# Mutational analysis of a minibinder against an Aha1-like domain

The target was an Activator of Hsp90 ATPase homologue 1/2-like C-terminal domain-containing protein from an unclassified member of the Microgenomates group. The sequence used may represent one domain of it.

Target sequence: MKKTINYAVVIRVPIDKVWEALVDGKVIEQWGAGPAKMEARAGVDFSFWGGDIYGTNLSVKPMKELVQAWLTKGWKEPSRVVFRLEALKKGTRVRLSHSRLPEDEYEEIKKGWNHYFFEPMKVFLEEKYNQVEVEYH

Starting minibinder, 77 residues: MRLSERTRNAYEAVKRVAKALLSGEEPDFTEEERAIFEKAARKLGFESLEEARRWLRGSSLPPSSRISQLASRALED

Folding the sequences together gives this model.
């Protein structure tokens, strides 16, 4: 039986900076998912963490939606990852849907999304772009 | 997501060395773990462990973000 992870996070930076962190290989390496190969173009292969995660971009809608086929070592068929972005008054909401997951890997993959992906990306972006808003007396 | 053993080991090594540097307690890491951390620190441009320690301590963000950045750099050949 296949499972789907749904996750959402608010990152308190503009949507264009969040998009850049999802699709620009240099920025991906900066927040901690390198070595990376990534271009924001449908049909182009990508890789993260030196090839631990790899696959193909399926659909790229700038600052709106990124759809990818994701693979890791030992998988015979890709899973499907969808990122959807929504601009908020004070930040960006990112919704993740990761489907077609092997049931026996669901919990590990779910924990890894926060620990290795979203937490580092959110912290990096908010440190880089949000310092003025956190200054109080 | 499921990361490789190599990647998870880099994270653990970096975390152990960073913990020791930040706490000042007796080192709880091997020579190999120290080497992994030092490789990553050099790729970020630090000249010494003390410089890396100041960077880890001076961040307004939780150290876990810095650990991720270091671990990622340790994976580079």
């Amino acid at each position: 039986m296949k499972k789907t992870i749904n996750y959402a996070v608010v990152i308190r930076v503009p949507i264009d900076k969040v998009w850049e962190a999802l699709v620009d290989g240099k920025v991906i390496e900066q927040w901690g998912a390198g070595p990376a190969k990534m271009e924001a173009r449908a049909g182009v292969d990508f890789s993260f963490w030196g090839g631990d995660i790899y696959g193909t971009n399926l659909s790229v809608k700038p600052m709106k939606e990124l759809v990818q086929a994701w693979l890791t070592k030992g998988w015979k068929e890709p899973s499907r990852v969808v990122f959807r972005l929504e601009a908020l008054k004070k930040g960006t909401r990112v919704r993740l849907s990761h489907s077609r997951l092997p049931e026996d890997e669901y919990e590990e993959i779910k924990k890894g999304w926060n620990h290795y992906f979203f937490e580092p990306m959110k912290v990096f972006l908010e440190e880089k772009y949000n310092q003025v808003e956190v200054e109080y007396h | 997501m499921r990361l490789s053993e190599r990647t998870r080991n880099a994270y653990e090594a970096v975390k152990r060395v960073a913990k020791a540097l930040l706490s000042g307690e007796e080192p709880d890491f091997t020579e190999e773990e120290r080497a992994i951390f030092e490789k990553a620190a050099r790729k970020l441009g630090f000249e010494s462990l003390e410089e890396a320690r100041r960077w880890l301590r001076g961040s307004s963000l939780p150290p876990s973000s810095r650990i991720s950045q270091l671990a990622s750099r340790a994976l580079e050949d």

The target site comprised an aromatic cluster (W49, W70, W113, Y116, F117) near D52, a loop containing G32, G34 and P35, and a helical surface bearing P120, V123 and E127. In the starting binder, M1 and L3 lay against the cluster, while S4 and T7 hydrogen-bonded to target D52. Binder helix 4 spanned the helical surface and the loop.

All structures were predicted, and every statement about binding was inferred from them without measurement. Each round applied one or more binder mutations to the current lead, the best design up to that point, and was judged against it.

Round 1. M1→F was favored by the calculation. At the binder's N-terminus, methionine had contacted target W49, W70, G112, W113 and F117. Phenylalanine kept all but F117, reached I53 and Y116, and added a backbone hydrogen bond to target E108 beside that to I109. A ring probably fitted this aromatic pocket better, outweighing hydrogen bonds lost by binder R2 and S72. This variant became the current lead.

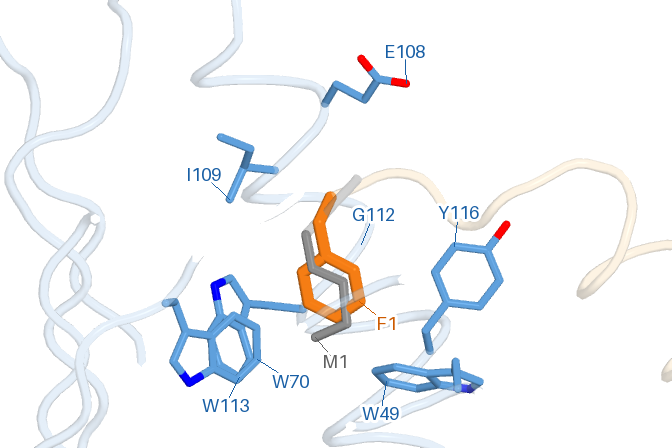
M1→F among target W49, W70, W113 and Y116, with the old side chain in gray, the new one in orange and target residues in blue. Only one of the repeated predictions is pictured each time, with dashes for its possible hydrogen bonds; some don't hold up in repeat predictions, and the text doesn't count them.

Round 2. S64→I left predicted affinity essentially unchanged. The helix 4 serine had only grazed target Q30 and E127, whereas isoleucine rested on E119 and P120, and binder S60 gained hydrogen bonding to target E127. The added contacts brought no evident benefit, and the current lead was retained.

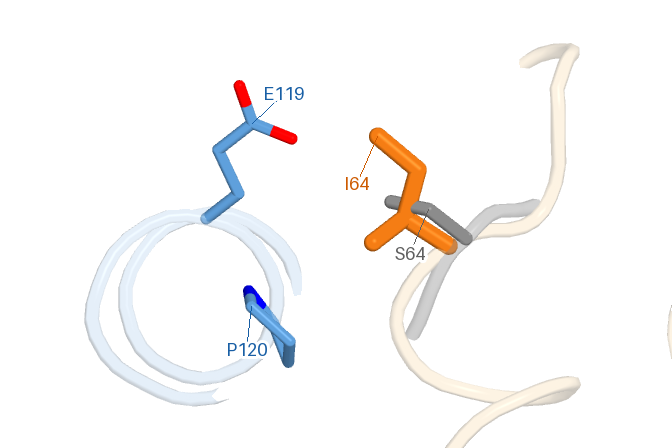
S64→I beside target E119 and P120, with the old binder superimposed on the new pose.

Round 3. With T7→I, predicted affinity fell sharply. Threonine in helix 1 had both touched target W49 and hydrogen-bonded to D52. Isoleucine contacted the same residues but had no hydroxyl to offer. Placing hydrocarbon against a carboxylate deprived of its partner was the likely cost.

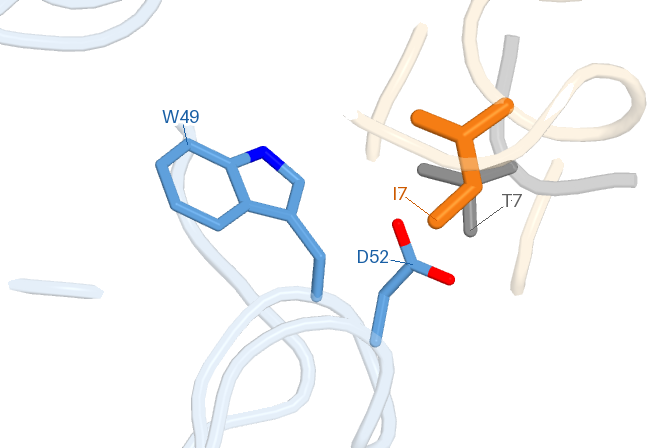
T7→I next to target W49 and D52.

Round 4. S4→K/L75→F was strongly disfavored by the calculation. Lysine in the N-terminal loop preserved the backbone hydrogen bond to target D52 but lost the one made by the serine side chain. In helix 4, phenylalanine extended the contact at position 75 from target P35 to W49, while binder T7 lost its packing against W49. This round alone could not apportion the loss.

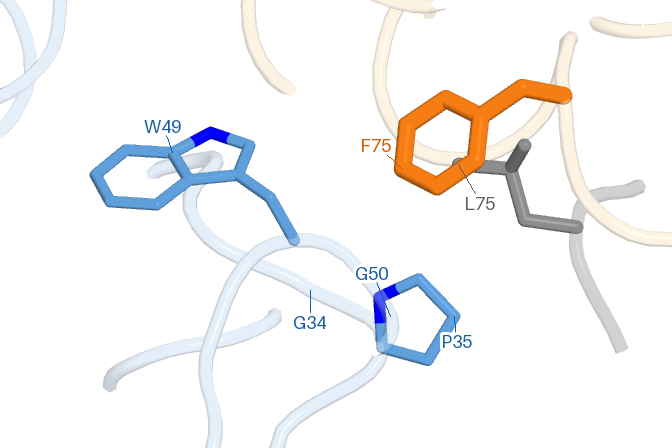
L75→F near target G34, P35, W49 and G50.

Round 5. R2→Y/S68→L caused a large fall in predicted affinity. Arginine in the N-terminal loop had leaned on target E108; tyrosine also reached T72 and E105 and hydrogen-bonded to W75 and E105. Binder position 68 exchanged marginal contact with target E29 through G32 for packing against P120, and binder L61 met target F124. These richer contacts did not explain the result.

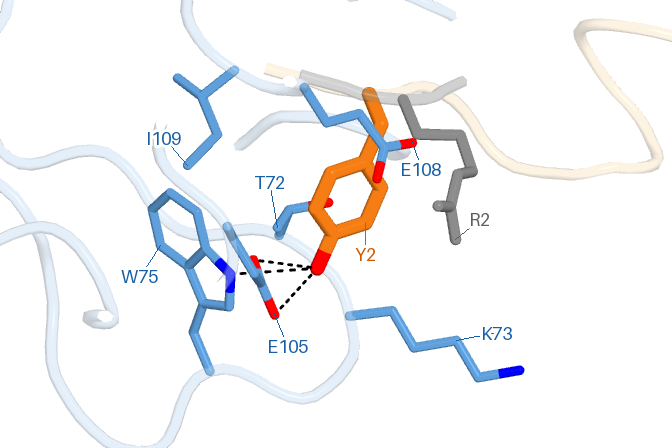
R2→Y amid target T72, W75, E105 and E108.

Round 6. The calculation strongly disfavored L75→F on its own. As in round 4, the ring added target W49 to leucine's contact with P35, and binder T7 no longer packed against W49. A regained backbone hydrogen bond from binder R2 to target T72 did not compensate. The bulkier residue may have disturbed the fit around W49, and it could account for round 4 without any contribution from S4→K.

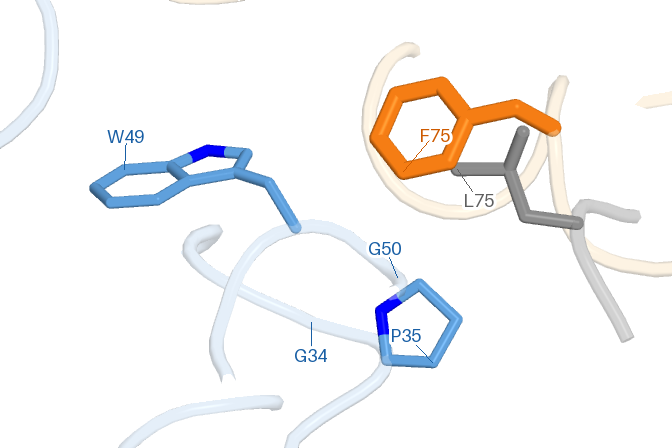
The single mutation L75→F beside target P35 and W49.

Round 7. Predicted affinity dropped steeply with F1→E/T7→A/E76→R. The variant could not be placed reliably on the target, so its contacts were unknown. Binder E76 had only skimmed target P35, but F1 had filled the aromatic pocket and T7 had bonded to target D52. Introducing a charge at the pocket and removing that hydroxyl were both plausible causes.

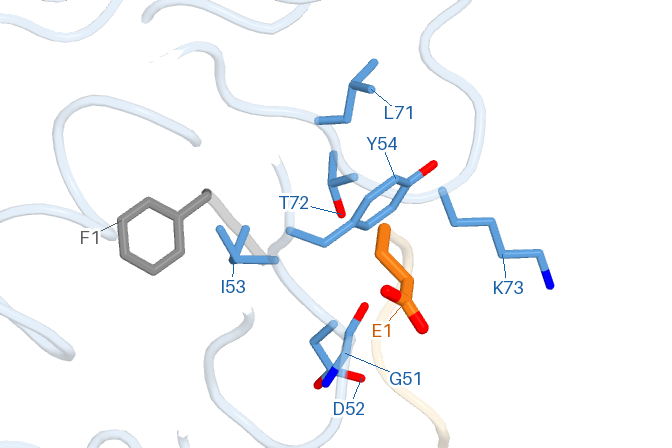
F1→E with target D52, I53, Y54 and T72, the variant superimposed on the earlier design's pose.

Round 8. S72→R was heavily disfavored by the calculation. The helix 4 serine had sat against target G34 and P35. Arginine kept P35 and formed a salt bridge with target E29 but left G34, while binder R8 and E12 gained contacts around target Y116. A small residue may be needed for close approach to this glycine-rich loop.

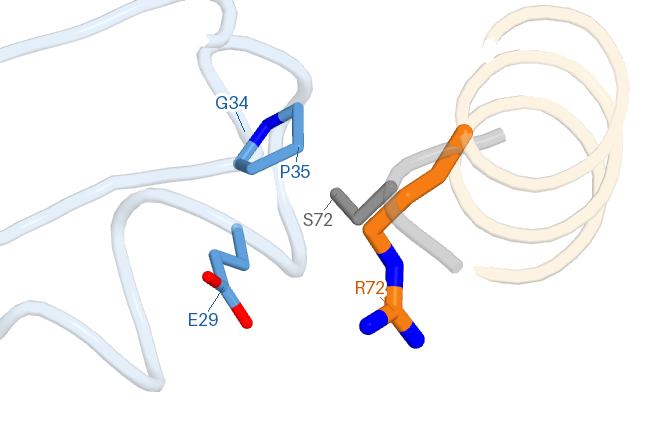
S72→R near target E29, G34 and P35.

Round 9. L3→I/T7→F/L61→P greatly lowered predicted affinity. No dependable binding mode emerged. In the current lead, binder L3 had contacted target W49 and Y116, and L61 had touched target K128. Phenylalanine at position 7 could not donate threonine's hydrogen bond to target D52, recalling round 3, although the other mutations may also have contributed.

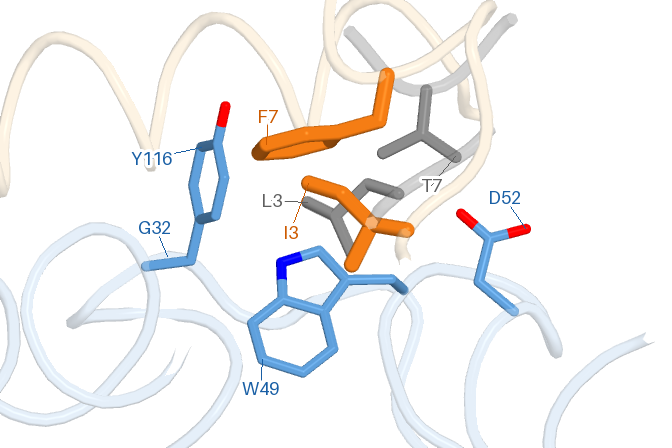
L3→I/T7→F with target G32, W49, D52 and Y116.

Round 10. R2→K/L61→I/S64→G was disfavored by the calculation. Lysine retained arginine's contact with target E108, and loop position 61 moved from target K128 to V123 and E127. Glycine made no persistent contact where serine had made faint ones, and binder T7 lost its packing against target W49. Glycine may have weakened helix 4, but its effect was not isolated.

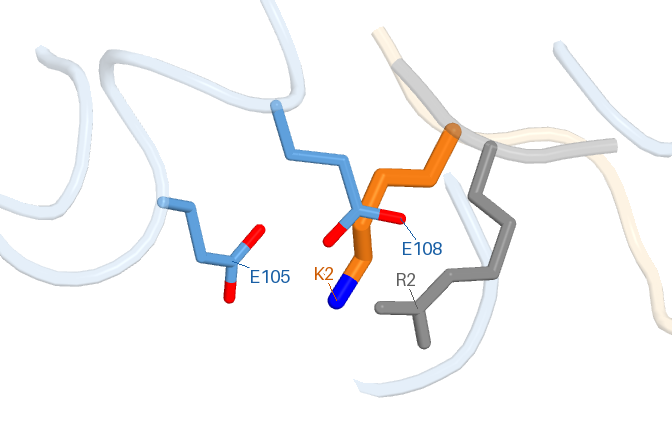
R2→K beside target E105 and E108.

Round 11. For R2→I/T7→H/P62→Y, predicted affinity fell far below that of the current lead. Isoleucine spread from target E108 onto E105 and I109, while tyrosine made only glancing contact where proline had rested on target E127. Histidine stayed against target W49 but lost the hydrogen bond to D52, again a likely liability. Elsewhere, binder Y11 lost its hydrogen bond to target G32, and binder Q69 gained one to target Q30.

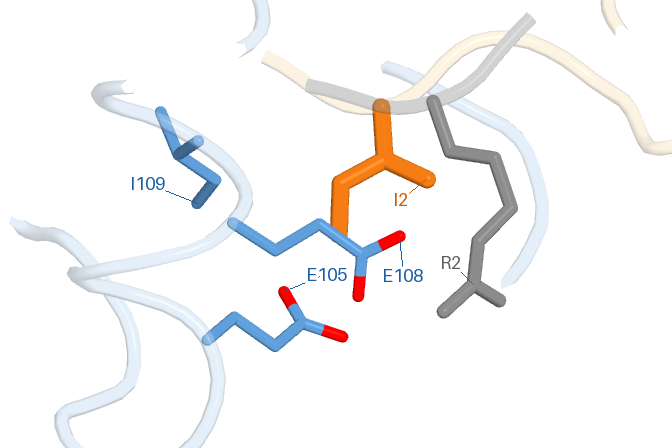
R2→I against target E105, E108 and I109.

Round 12. P62→N lowered predicted affinity. Proline, in the loop before helix 4, had packed against target E127, whereas asparagine merely brushed V123. Either the lost contact or the greater flexibility of a loop without proline could have been responsible.

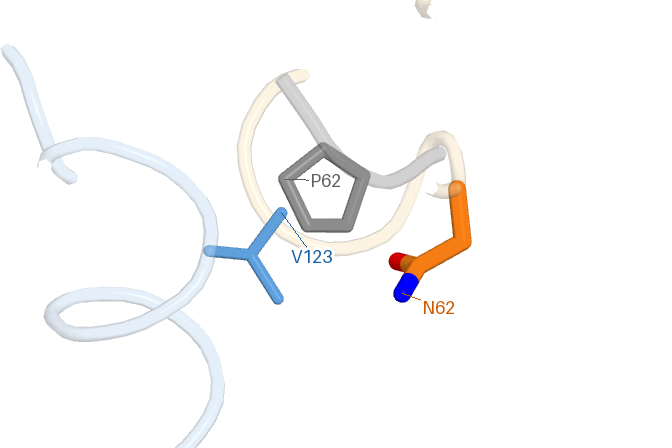
P62→N near target V123, with the old binder overlaid on the new pose.

Round 13. The calculation disfavored F1→L. Leucine reproduced the contacts of the original methionine, touching target F117 but giving up I53, Y116 and the backbone hydrogen bond to E108. Together with round 1, this suggested that the pocket preferred a broad aromatic ring to an aliphatic side chain.

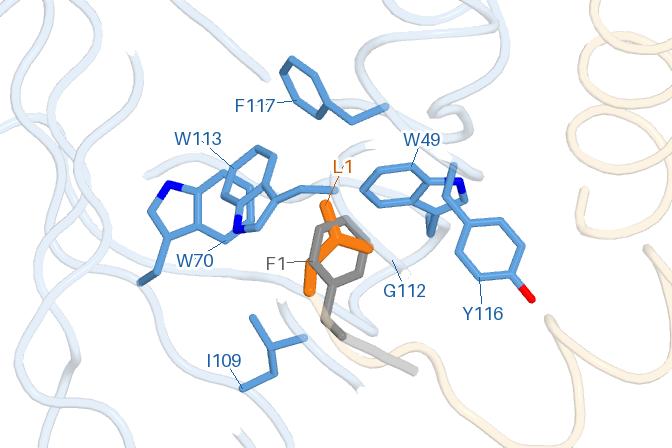
F1→L among target W49, W70, W113, Y116 and F117.

Round 14. F1→M/S68→V/S72→E brought a steep fall in predicted affinity. Methionine returned to its earlier contacts, without target I53 or Y116. Valine pressed on target W31 and G32, which serine had scarcely reached, and glutamate lost the packing of binder S72 against target G34 and P35. New contacts from binder R2 and R8 did not rescue the variant. Rounds 1 and 8 made positions 1 and 72 both plausible contributors.

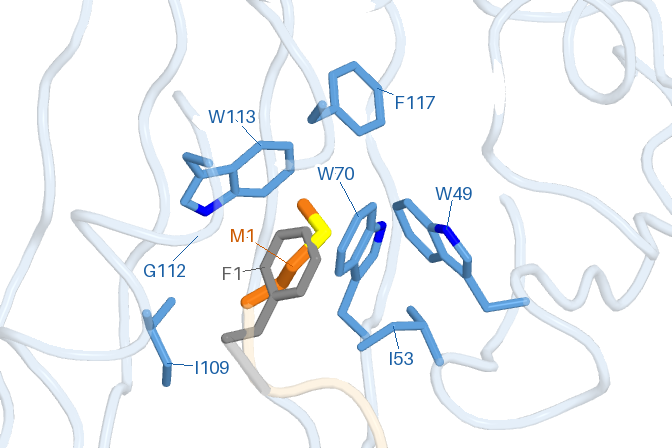
F1→M with target W49, I53, W70, W113 and F117.

Round 15. R2→Y/R8→N was strongly disfavored by the calculation, and no reliable complex was obtained. Binder R2 had contacted target E108, while R8 in helix 1 had hardly reached target Y116. Such modest contacts did not explain so large an effect. Tyrosine at position 2 was shared with round 5, but it had not been tested alone.

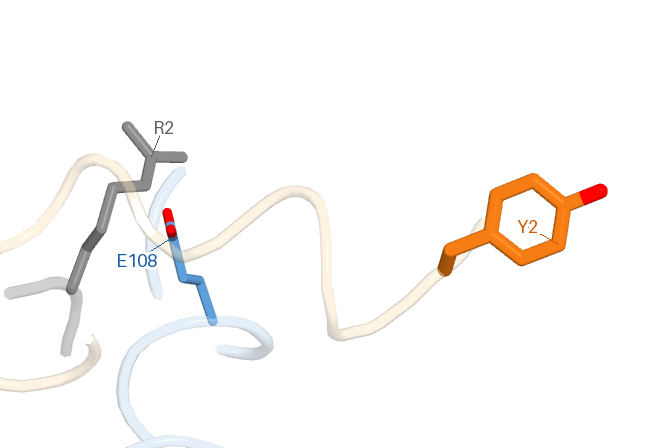
R2→Y near target E108, with the variant overlaid on the earlier design's pose.

Round 16. Predicted affinity rose with E12→K/S64→I. Isoleucine again replaced serine's faint contacts with packing against target E119 and P120, and binder R2 recovered its backbone hydrogen bond to target T72. Because S64→I alone had been neutral, the gain appeared to depend on E12→K, by itself or in combination. Neither residue at this helix 1 position held a steady target contact, so an indirect effect, perhaps electrostatic, could only be surmised. Both mutations entered the current lead.

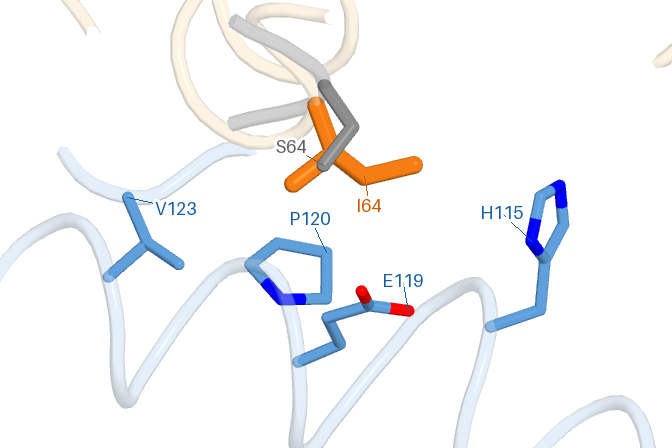
S64→I beside target H115, E119, P120 and V123, with the old binder superimposed on the new pose.

Round 17. R2→E/R66→E/E76→W was favored by the calculation. Near the binder's C-terminus, tryptophan lay across target E29, G34 and P35, where glutamate had only grazed P35. Binder F1 also gained packing against target I109 and a backbone hydrogen bond with E108. In contrast, binder E2 lost the backbone bond to target T72 and sat near the like-charged E108, while E66 replaced a salt bridge to target E127 with potential repulsion. Binder Y11, S59 and S65 also lost contacts. The new packing may have outweighed these costs, although no mutation was isolated. All three were carried forward.

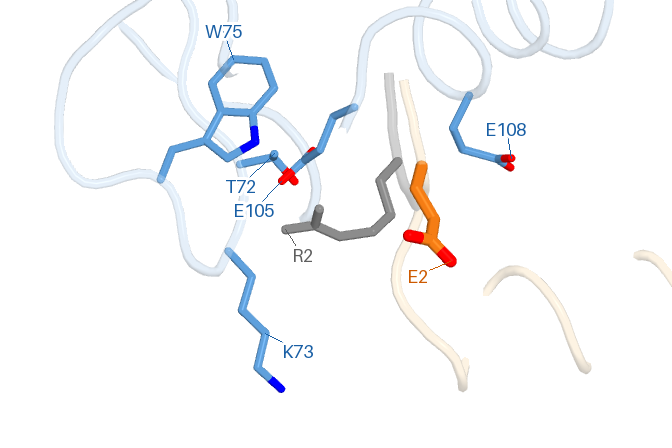
R2→E amid target T72, K73, W75, E105 and E108.

Round 18. With R8→I/S65→I/W76→R, predicted affinity fell sharply. Arginine traded tryptophan's broad packing for a salt bridge with target E29. Binder position 65 moved from target V123 to Q30 and F124, and position 8 remained marginal. The binder shifted as a whole, separating its F1 from target F117 and its Y11 from target W49 and Y116, although T7 and Y11 found other contacts. Loss of the tryptophan or added bulk at position 65 could have driven the shift.

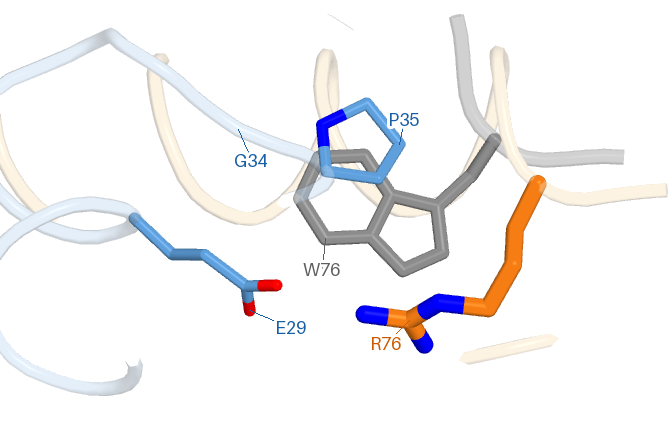
W76→R near target E29, G34 and P35.

The best design overall came from round 17. It carried M1→F/R2→E/E12→K/S64→I/R66→E/E76→W, had a confidently predicted interface, and was strongly favored over the starting binder by the calculation.

Final sequence: FELSERTRNAYKAVKRVAKALLSGEEPDFTEEERAIFEKAARKLGFESLEEARRWLRGSSLPPISEISQLASRALWD

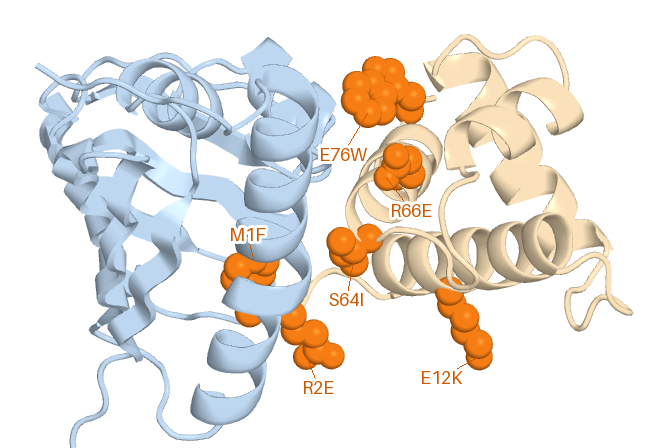
The final complex, with the target in pale blue, the binder in pale orange and side chains that differ from the start as orange spheres.

The predictions favored a binder anchored at its N-terminus, with phenylalanine at position 1 in the target's aromatic pocket in preference to methionine or leucine. Binder L3 and Y11 lay against target W49 and Y116, while the hydroxyls of binder S4 and T7 engaged target D52. The evidence for a hydroxyl was clearest at position 7, where every variant lacking threonine was strongly disfavored.

Along helix 4 and its flanking loops, the favored pattern was proline at 62, small serines at 65, 68 and 72, leucine at 75, and tryptophan at 76 over target G34 and P35. Support for positions 65, 68 and 76 came only from combined mutations, as did that for K12 with I64. The changes to avoid were removing the ring at position 1 or the hydroxyl at 7, replacing proline 62, and placing a long charged residue at 72 or phenylalanine at 75. Added contacts and salt bridges were poor guides by themselves: variants that paired an arginine with target E29 lost predicted affinity, whereas the best design tolerated like charges near target E108 and E127.